Student: The target is a DUF977 family protein from Gammaproteobacteria: MSAVERREYVYAVIRITRHQGRLTTAEAMNKLGLSRATVQRYFSEAEATGEVVRHGRLGLFRDQRAVIDFDMKRFGVVP

The starting nanobody, numbered sequentially along its chain, is: QVQLQESGGGLVQPGGSLRLSCAASGYDRGILGMNWVRQAPGEGREWVSGIHYVKGKTYYADSVKGRFTIARDNVKNTLYLLMDSLKSDDTAVYYCARGIYRTDDPSEFLYWGQGTQVTVSS

Co-folded model of the target and the binder:
């Protein structure tokens, strides 16, 4: 896979994440037809751009607000 | 932002042929799916054909397989649909559409053209 083709997949990861708010590894593997290892590498590259936020094993999030909202729901903290 | 413009529609008799074109302008990265979708009057949108931007693999709905060919010219940034052996059932407005990844679900497509009418009748 060429460097140009890899960059297209990394931008696709960013676009999916920003469009829907969150992207998990399993979801990315399915939607993009990529191995787990490749997805993990592209998540790291996407995170490095600063356009999405990684929240450990929970995946990529659109921004820090999305991470906070997710954690508030997950821990039962309702506004 | 990507802007899409279809052309090449028209009136044709059954058994005839048409070539649709979709010119793209503007720039957007991370868009891996390019597609043709059609909509007949009073019906939902029906995915017709797609091509994966990176892999180049082509995909067809069963209803058009063997009769339609999707093709892309990367230099001209133009997507084509070559339609042969046209039937009255092919009458519809044809749209080109783009999505982030390969899928045959039109609800997932982000960019749409305005459509071009194809009418197959005597």
């Amino acid at each position: 896979m060429s460097a140009v083709e890899r960059r297209e997949y990394v931008y696709a990861v960013i676009r999916i994440t920003r469009h829907q708010g969150r992207l998990t590894t399993a979801e990315a593997m399915n939607k993009l037809g990529l191995s787990r290892a490749t997805v993990q590498r592209y998540f790291s590259e996407a995170e490095a751009t600063g356009e999405v936020v990684r929240h450990g094993r929970l995946g990529l999030f659109r921004d820090q607000r999305a991470v906070i909202d997710f954690d508030m729901k997950r821990f039962g903290v309702v506004p | 932002q990507v802007q899409l413009q279809e052309s090449g529609g028209g009136l044709v008799q059954p058994g005839g042929s048409l070539r649709l074109s979709c010119a793209a302008s503007g720039y957007d990265r991370g868009i891996l799916g390019m597609n043709w979708v059609r909509q007949a009057p009073g019906e939902g949108r029906e995915w017709v054909s797609g091509i994966h931007y990176v892999k180049g693999k082509t995909y067809y709905a069963d209803s058009v397989k063997g009769r339609f060919t999707i093709a892309r010219d990367n230099v001209k940034n133009t997507l084509y649909l070559l339609m042969d052996s046209l039937k009255s059932d092919d009458t519809a407005v044809y749209y080109c559409a783009r999505g982030i990844y390969r899928t045959d679900d039109p609800s997932e497509f982000l960019y749409w053209g305005q459509g071009t009418q194809v009418t197959v009748s005597s």

Tutor: Every structure and outcome here is a computed prediction, with no experiment to confirm it.

Student: The first trial combines D28Q, I100D and L110T. Does this variant hold onto the target as well as the start?

Tutor: No, it is predicted to hold on far less well, so the start remains the working design. There, D28 in CDR1 forms a salt bridge with target R15, while in CDR3, I100 rests against target A12, R15 and I16, and L110 grazes target R15 and H19. The variant has no reliable placement. Burying aspartate against nonpolar side chains is plausibly costly, but any of the changes could contribute.

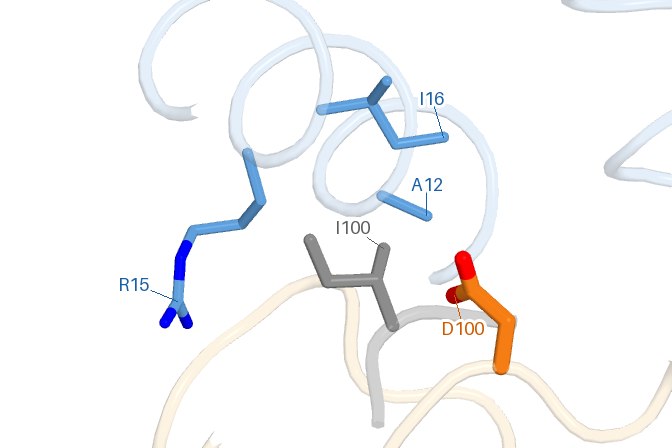
I100D overlaid on the earlier pose, with the old side chain gray, the new one orange, and target A12, R15 and I16 blue. The close-ups each come from a single predicted structure, whose polar contacts are dashed; the text follows the consensus of the predictions, so the two can differ.

Student: Should I prioritize I31F with L110D when choosing binders to make?

Tutor: No, predicted binding falls sharply. Binder I31 in CDR1 only brushes target E8 and R15, and binder L110 is similarly peripheral. Those light contacts don't explain why no convincing complex emerges.

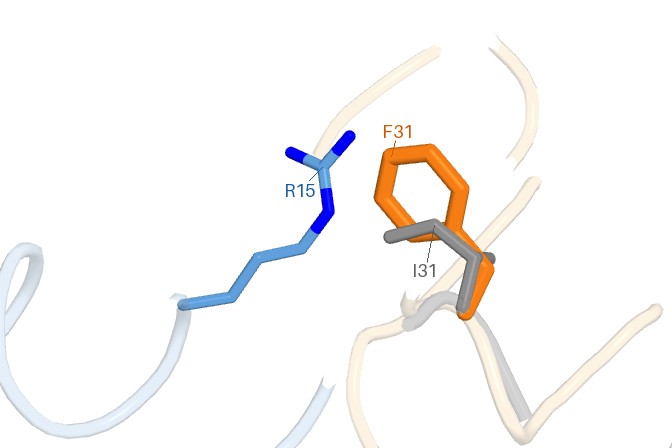
I31F beside target R15.

Student: Does R29V compromise binding relative to the working design?

Tutor: No, it is a predicted improvement and joins the working design. In CDR1, R29 lies against target Y11 and hydrogen-bonds to it, but brings its positive charge near target R7. Valine gives up that hydrogen bond, nestles against target E8 and Y11, and keeps the backbone hydrogen bond to target R15. Binder I31 also gains packing with target R15, and binder V54 with target E8. Relief of charge repulsion may allow a closer fit.

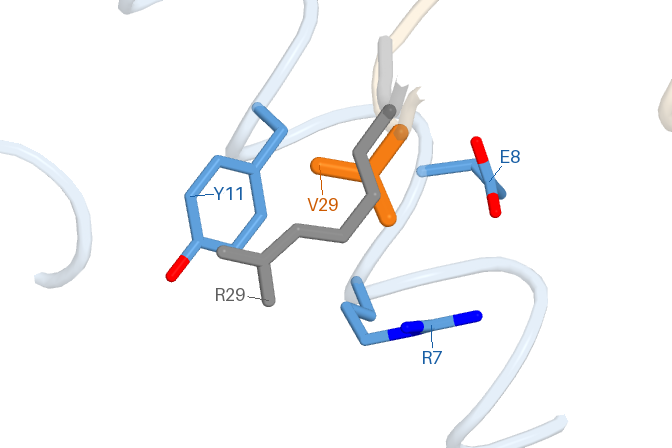
R29V with target R7, E8 and Y11.

Student: Does G30L tend to improve or spoil binding?

Tutor: It spoils predicted binding badly. G30 in CDR1 hydrogen-bonds through its backbone to target E8, whereas the leucine variant has no dependable bound position. Having no side chain probably lets glycine bring the loop close to the target helix.

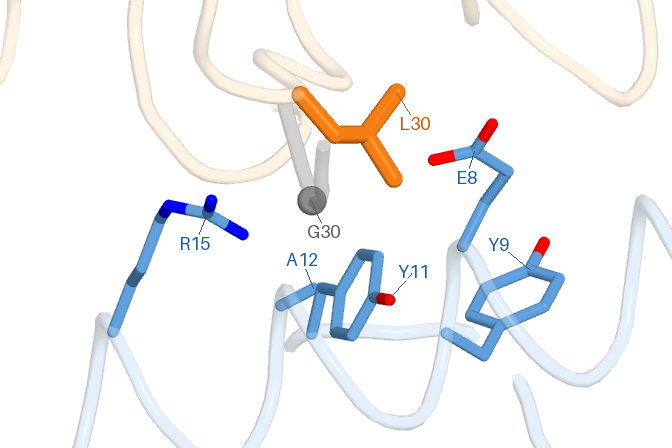
G30L with target E8, Y9, Y11, A12 and R15.

Student: Does the Y101I variant hold on as well as before?

Tutor: No, its modelled hold is much weaker. Y101 in CDR3 lies against target I16 and K31; with isoleucine, the binder's placement becomes uncertain. A shorter, branched side chain may fail to cover the surface that the ring spans.

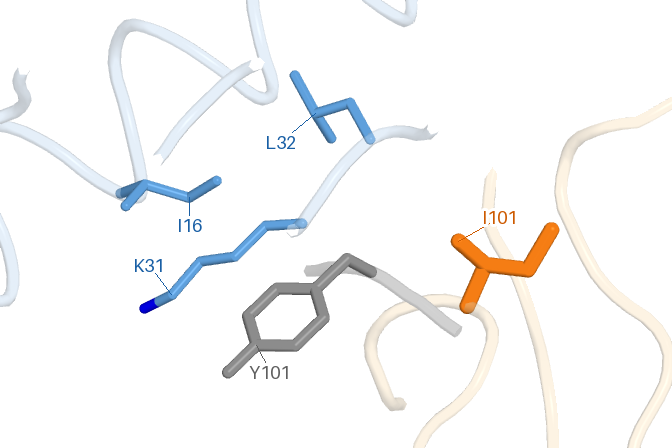
Y101I overlaid on the earlier pose, with target I16, K31 and L32.

Student: Should I prioritize a variant carrying V29E, L32Y and V54Y?

Tutor: No, expected binding drops steeply. Binder V29 touches target E8 and Y11, L32 in CDR1 fits against target E8, Y9 and A12, and V54 in CDR2 meets target E5, E8 and Y9. No clear arrangement replaces these contacts. Glutamate could repel target E8 and the tyrosines could crowd the helix, though this trial cannot separate those effects.

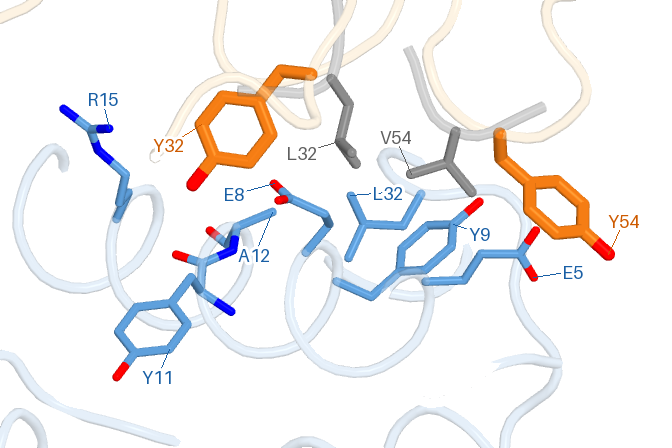
V54Y and L32Y overlaid on the earlier pose, near target E5, E8, Y9 and A12.

Student: Does L32F alone compromise binding?

Tutor: Yes, severely, according to the prediction. Binder L32 fits against target E8, Y9 and A12, but the phenylalanine variant cannot be placed reliably. Both side chains are hydrophobic, which suggests that size and shape matter here.

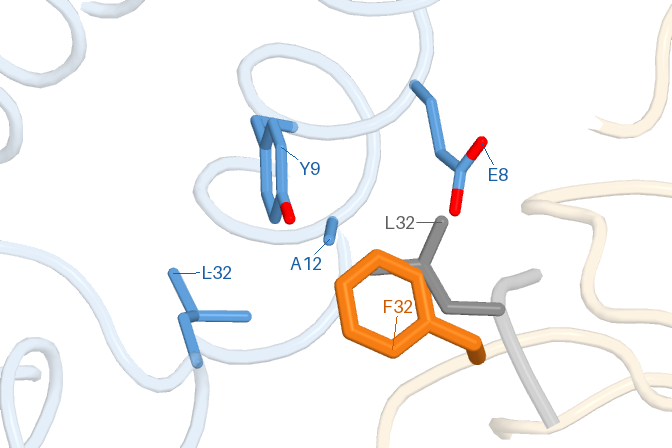
Binder L32F with target E8, Y9, A12 and L32.

Student: Could you tell me whether Y101L improves or spoils binding?

Tutor: It is predicted to spoil it greatly. Tyrosine's packing with target I16 and K31 again gives way to an uncertain complex. As with isoleucine, being nonpolar seems insufficient.

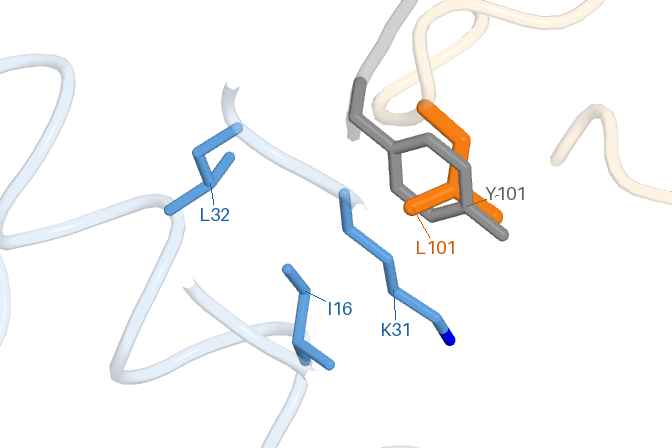
Y101L overlaid on the earlier pose, with target I16, K31 and L32.

Student: With Y27A and G30S, does the nanobody keep its hold?

Tutor: No, its computed hold is far poorer. Y27 in CDR1 only skims target R7 and E8, while binder G30 makes the backbone bond to E8. The variant's position is unresolved. Even serine may be too large at 30, although losing the tyrosine could also matter.

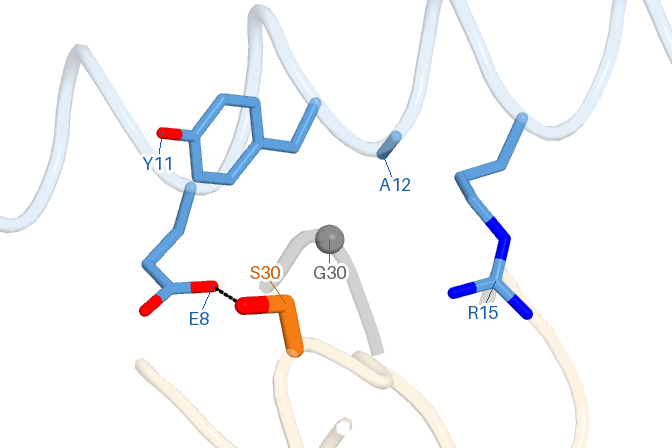
G30S with target E8, Y11, A12 and R15.

Student: Is the combination of G30W, V54W and Y101E worth prioritizing?

Tutor: No, predicted binding falls a long way, with no trustworthy complex. Tryptophans replace small residues beside target E8, and glutamate replaces the ring against target I16 and K31. Crowding and lost nonpolar contact are both plausible, but neither is isolated.

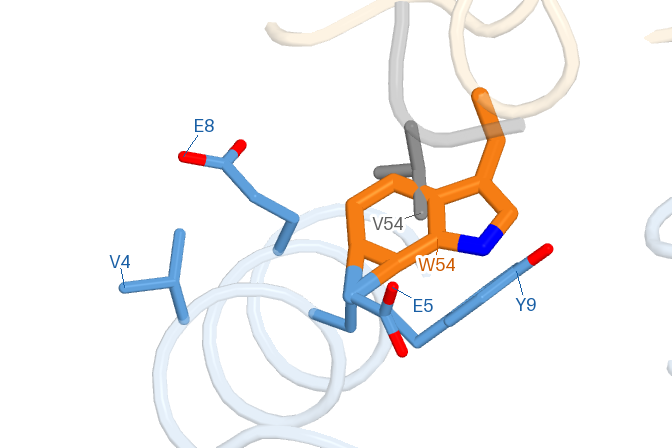
V54W with target V4, E5, E8 and Y9.

Student: Does H52K compromise binding?

Tutor: Yes, the predicted loss is large. H52 in CDR2 makes only glancing contact with target Y9 in the working design, yet lysine leaves the binding arrangement in doubt. That contact alone doesn't account for the loss.

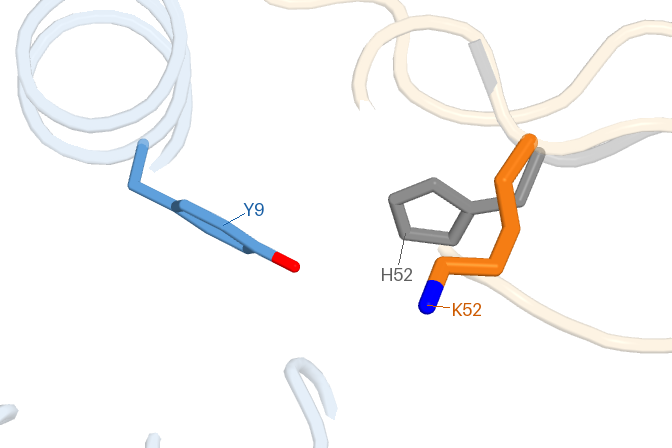
H52K beside target Y9.

Student: Do L32F and Y101W together tend to improve binding or spoil it?

Tutor: They spoil modelled binding heavily. Binder L32 normally meets target E8, Y9 and A12, and binder Y101 meets target I16 and K31, but this variant finds no definite position. L32F is already damaging alone, so we learn little about tryptophan at 101.

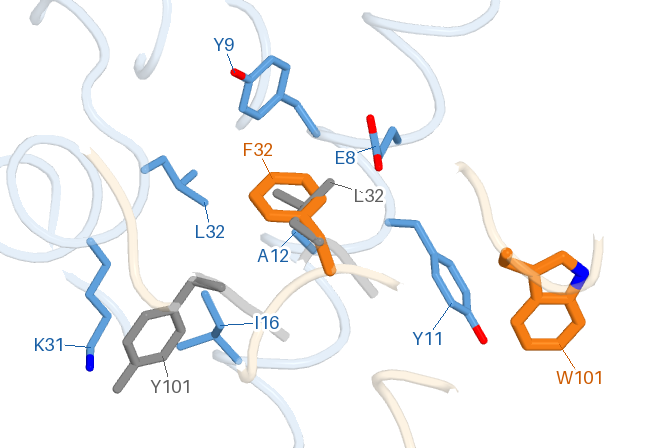
Binder L32F and Y101W near target E8, Y9, A12, I16 and K31.

Student: Does L32F paired with V54I hold on as well as the working design?

Tutor: No, it is expected to hold far less well. Both original residues lean on target E8 and Y9, and enlarging them yields no credible complex. V54I evidently does not rescue L32F, and its own effect remains unknown.

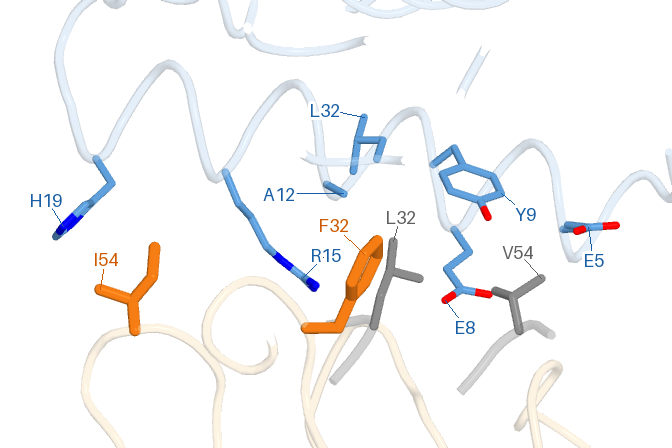
Binder L32F and V54I near target E5, E8, Y9 and A12.

Student: Should I prioritize Y53R with K55N?

Tutor: Yes, predicted binding rises, and both CDR2 changes enter the working design. Arginine keeps tyrosine's packing against target E8 and adds a salt bridge to it. Binder K55 brushes target Y9, L32 and G33, whereas N55 makes no consistent contact. Binder V29 also gains packing with target R7. Pairing with the acidic E8 is an attractive explanation, though K55N may contribute.

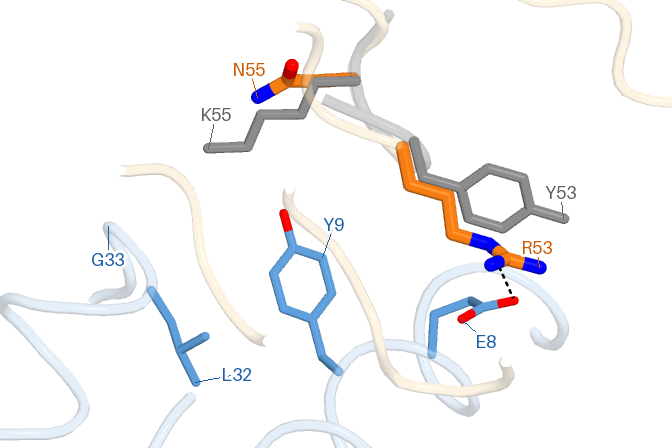
Y53R and K55N with target E8, Y9, L32 and G33.

Student: Do V29F, V54I and I100L compromise binding?

Tutor: Yes, computed binding is much worse. Binder F29 and I54 keep the same partners as the valines. Binder L100 still meets target R15 and I16 but trades A12 for H19, and binder L32 loses its packing with target E8. Isoleucine's branching may suit the space by target A12 better, though the other changes could also disturb the fit.

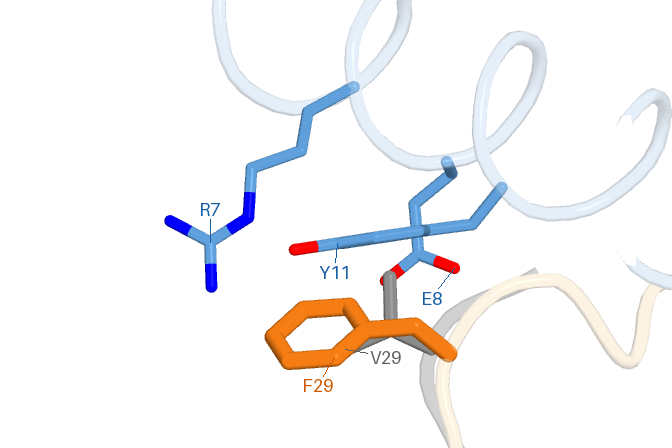
V29F with target R7, E8 and Y11.

Student: Would V29N, R53T and I100Y improve or spoil binding?

Tutor: They are predicted to spoil it badly. Binder N29 keeps target Y11 and the backbone bond to R15 but loses R7 and E8. Binder T53 loses both the packing and the salt bridge with target E8, and binder Y100 trades target A12 for H19. Any of these losses could outweigh the new packing of binder Y27 against target R15.

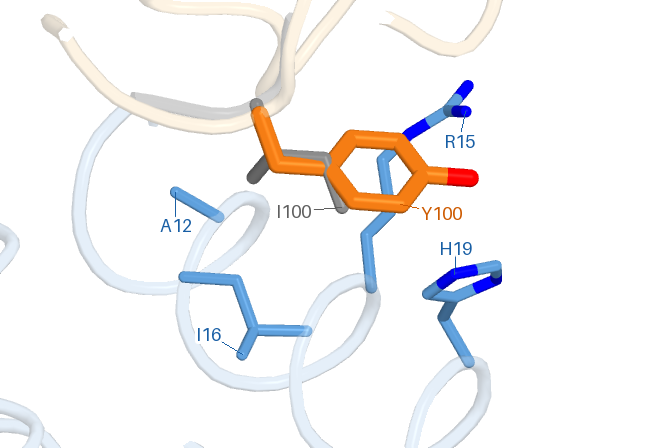
I100Y with target A12, R15, I16 and H19.

Student: Does the I100R variant still hold on as well?

Tutor: No, its predicted hold is far weaker. Isoleucine's fit against target A12, R15 and I16 gives way to an ill-defined complex. Arginine is probably too long and polar for this patch, and may repel target R15.

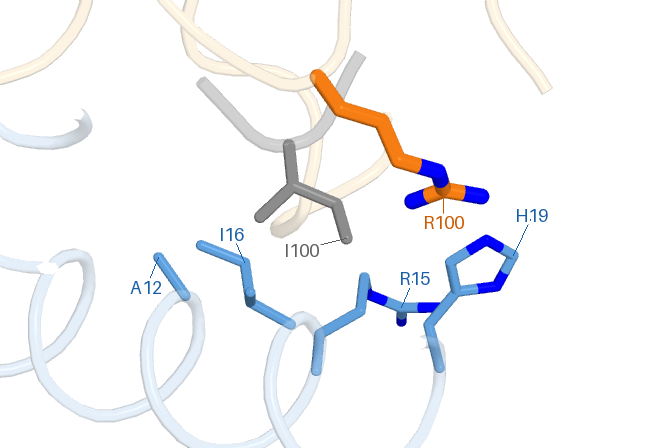
I100R with target A12, R15, I16 and H19.

Student: Should Y27R, D28T and R53K together be a priority?

Tutor: Yes, expected binding rises, and this becomes the working design. Binder Y27 only grazes target Y11 and R15, whereas R27 makes a backbone hydrogen bond to R15, despite their like charges. Binder D28 by now has only faint contact with target E8 and R15, as does T28. Binder K53 preserves the packing and salt bridge with target E8. The new hydrogen bond may help, but no single change can take the credit.

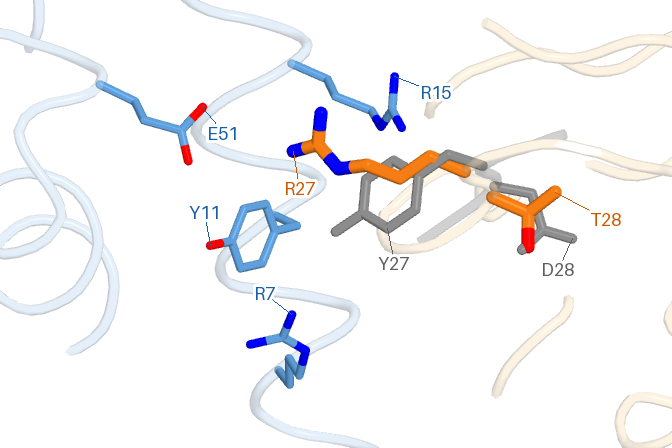
Y27R and D28T with target R7, Y11, R15 and E51.

Student: Do R27Y, V29R and K53Y compromise binding?

Tutor: Yes, predicted binding suffers greatly, so the working design stays. Binder Y27 keeps the backbone bond to target R15, which therefore doesn't require arginine. Binder R29 gains a salt bridge with target E8 but again sits near the positive R7, while binder Y53 touches E8 without a salt bridge. Repulsion and the lost charge at 53 may be responsible, even though binder Y111 gains a hydrogen bond to target R15.

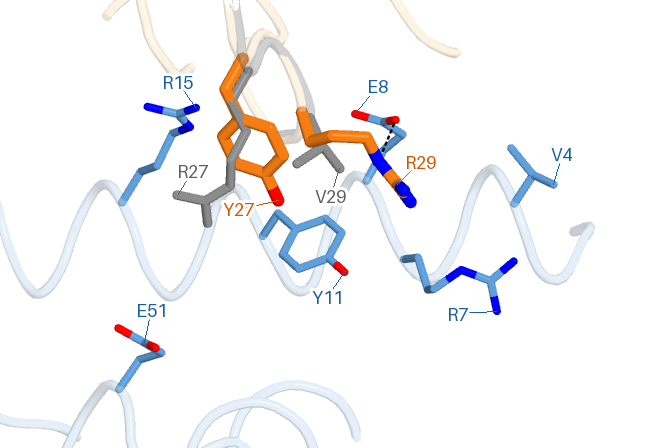
V29R and R27Y near target R7, E8, Y11 and R15.

Student: Which design ranks best overall?

Tutor: The one carrying Y27R, D28T, R29V, Y53K and K55N. It is predicted to bind far better than the start, with a confidently modelled interface: QVQLQESGGGLVQPGGSLRLSCAASGRTVGILGMNWVRQAPGEGREWVSGIHKVNGKTYYADSVKGRFTIARDNVKNTLYLLMDSLKSDDTAVYYCARGIYRTDDPSEFLYWGQGTQVTVSS

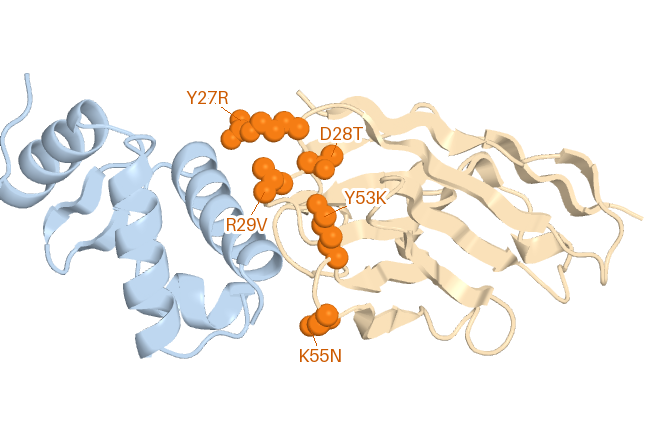
The final complex, with the target pale blue, the binder pale orange and side chains that differ from the start as orange spheres.

Student: What does this target want from a binder?

Tutor: The predictions favor a close fit along its helical surface. In CDR1, that means valine at 29 against target R7, E8 and Y11, glycine at 30, and leucine at 32 against target E8, Y9 and A12, with backbone hydrogen bonds to target E8 and R15. In CDR2, they favor histidine at 52 beside target Y9 and, on the evidence of combined changes only, lysine or arginine at 53 to pair with target E8 and a compact valine at 54. In CDR3, they favor isoleucine at 100 against target A12, R15 and I16, and tyrosine at 101 across target I16 and K31.

They argue against arginine at 29, added bulk at 30 or 32, lysine at 52, charge at 100, and leucine or isoleucine in place of the ring at 101.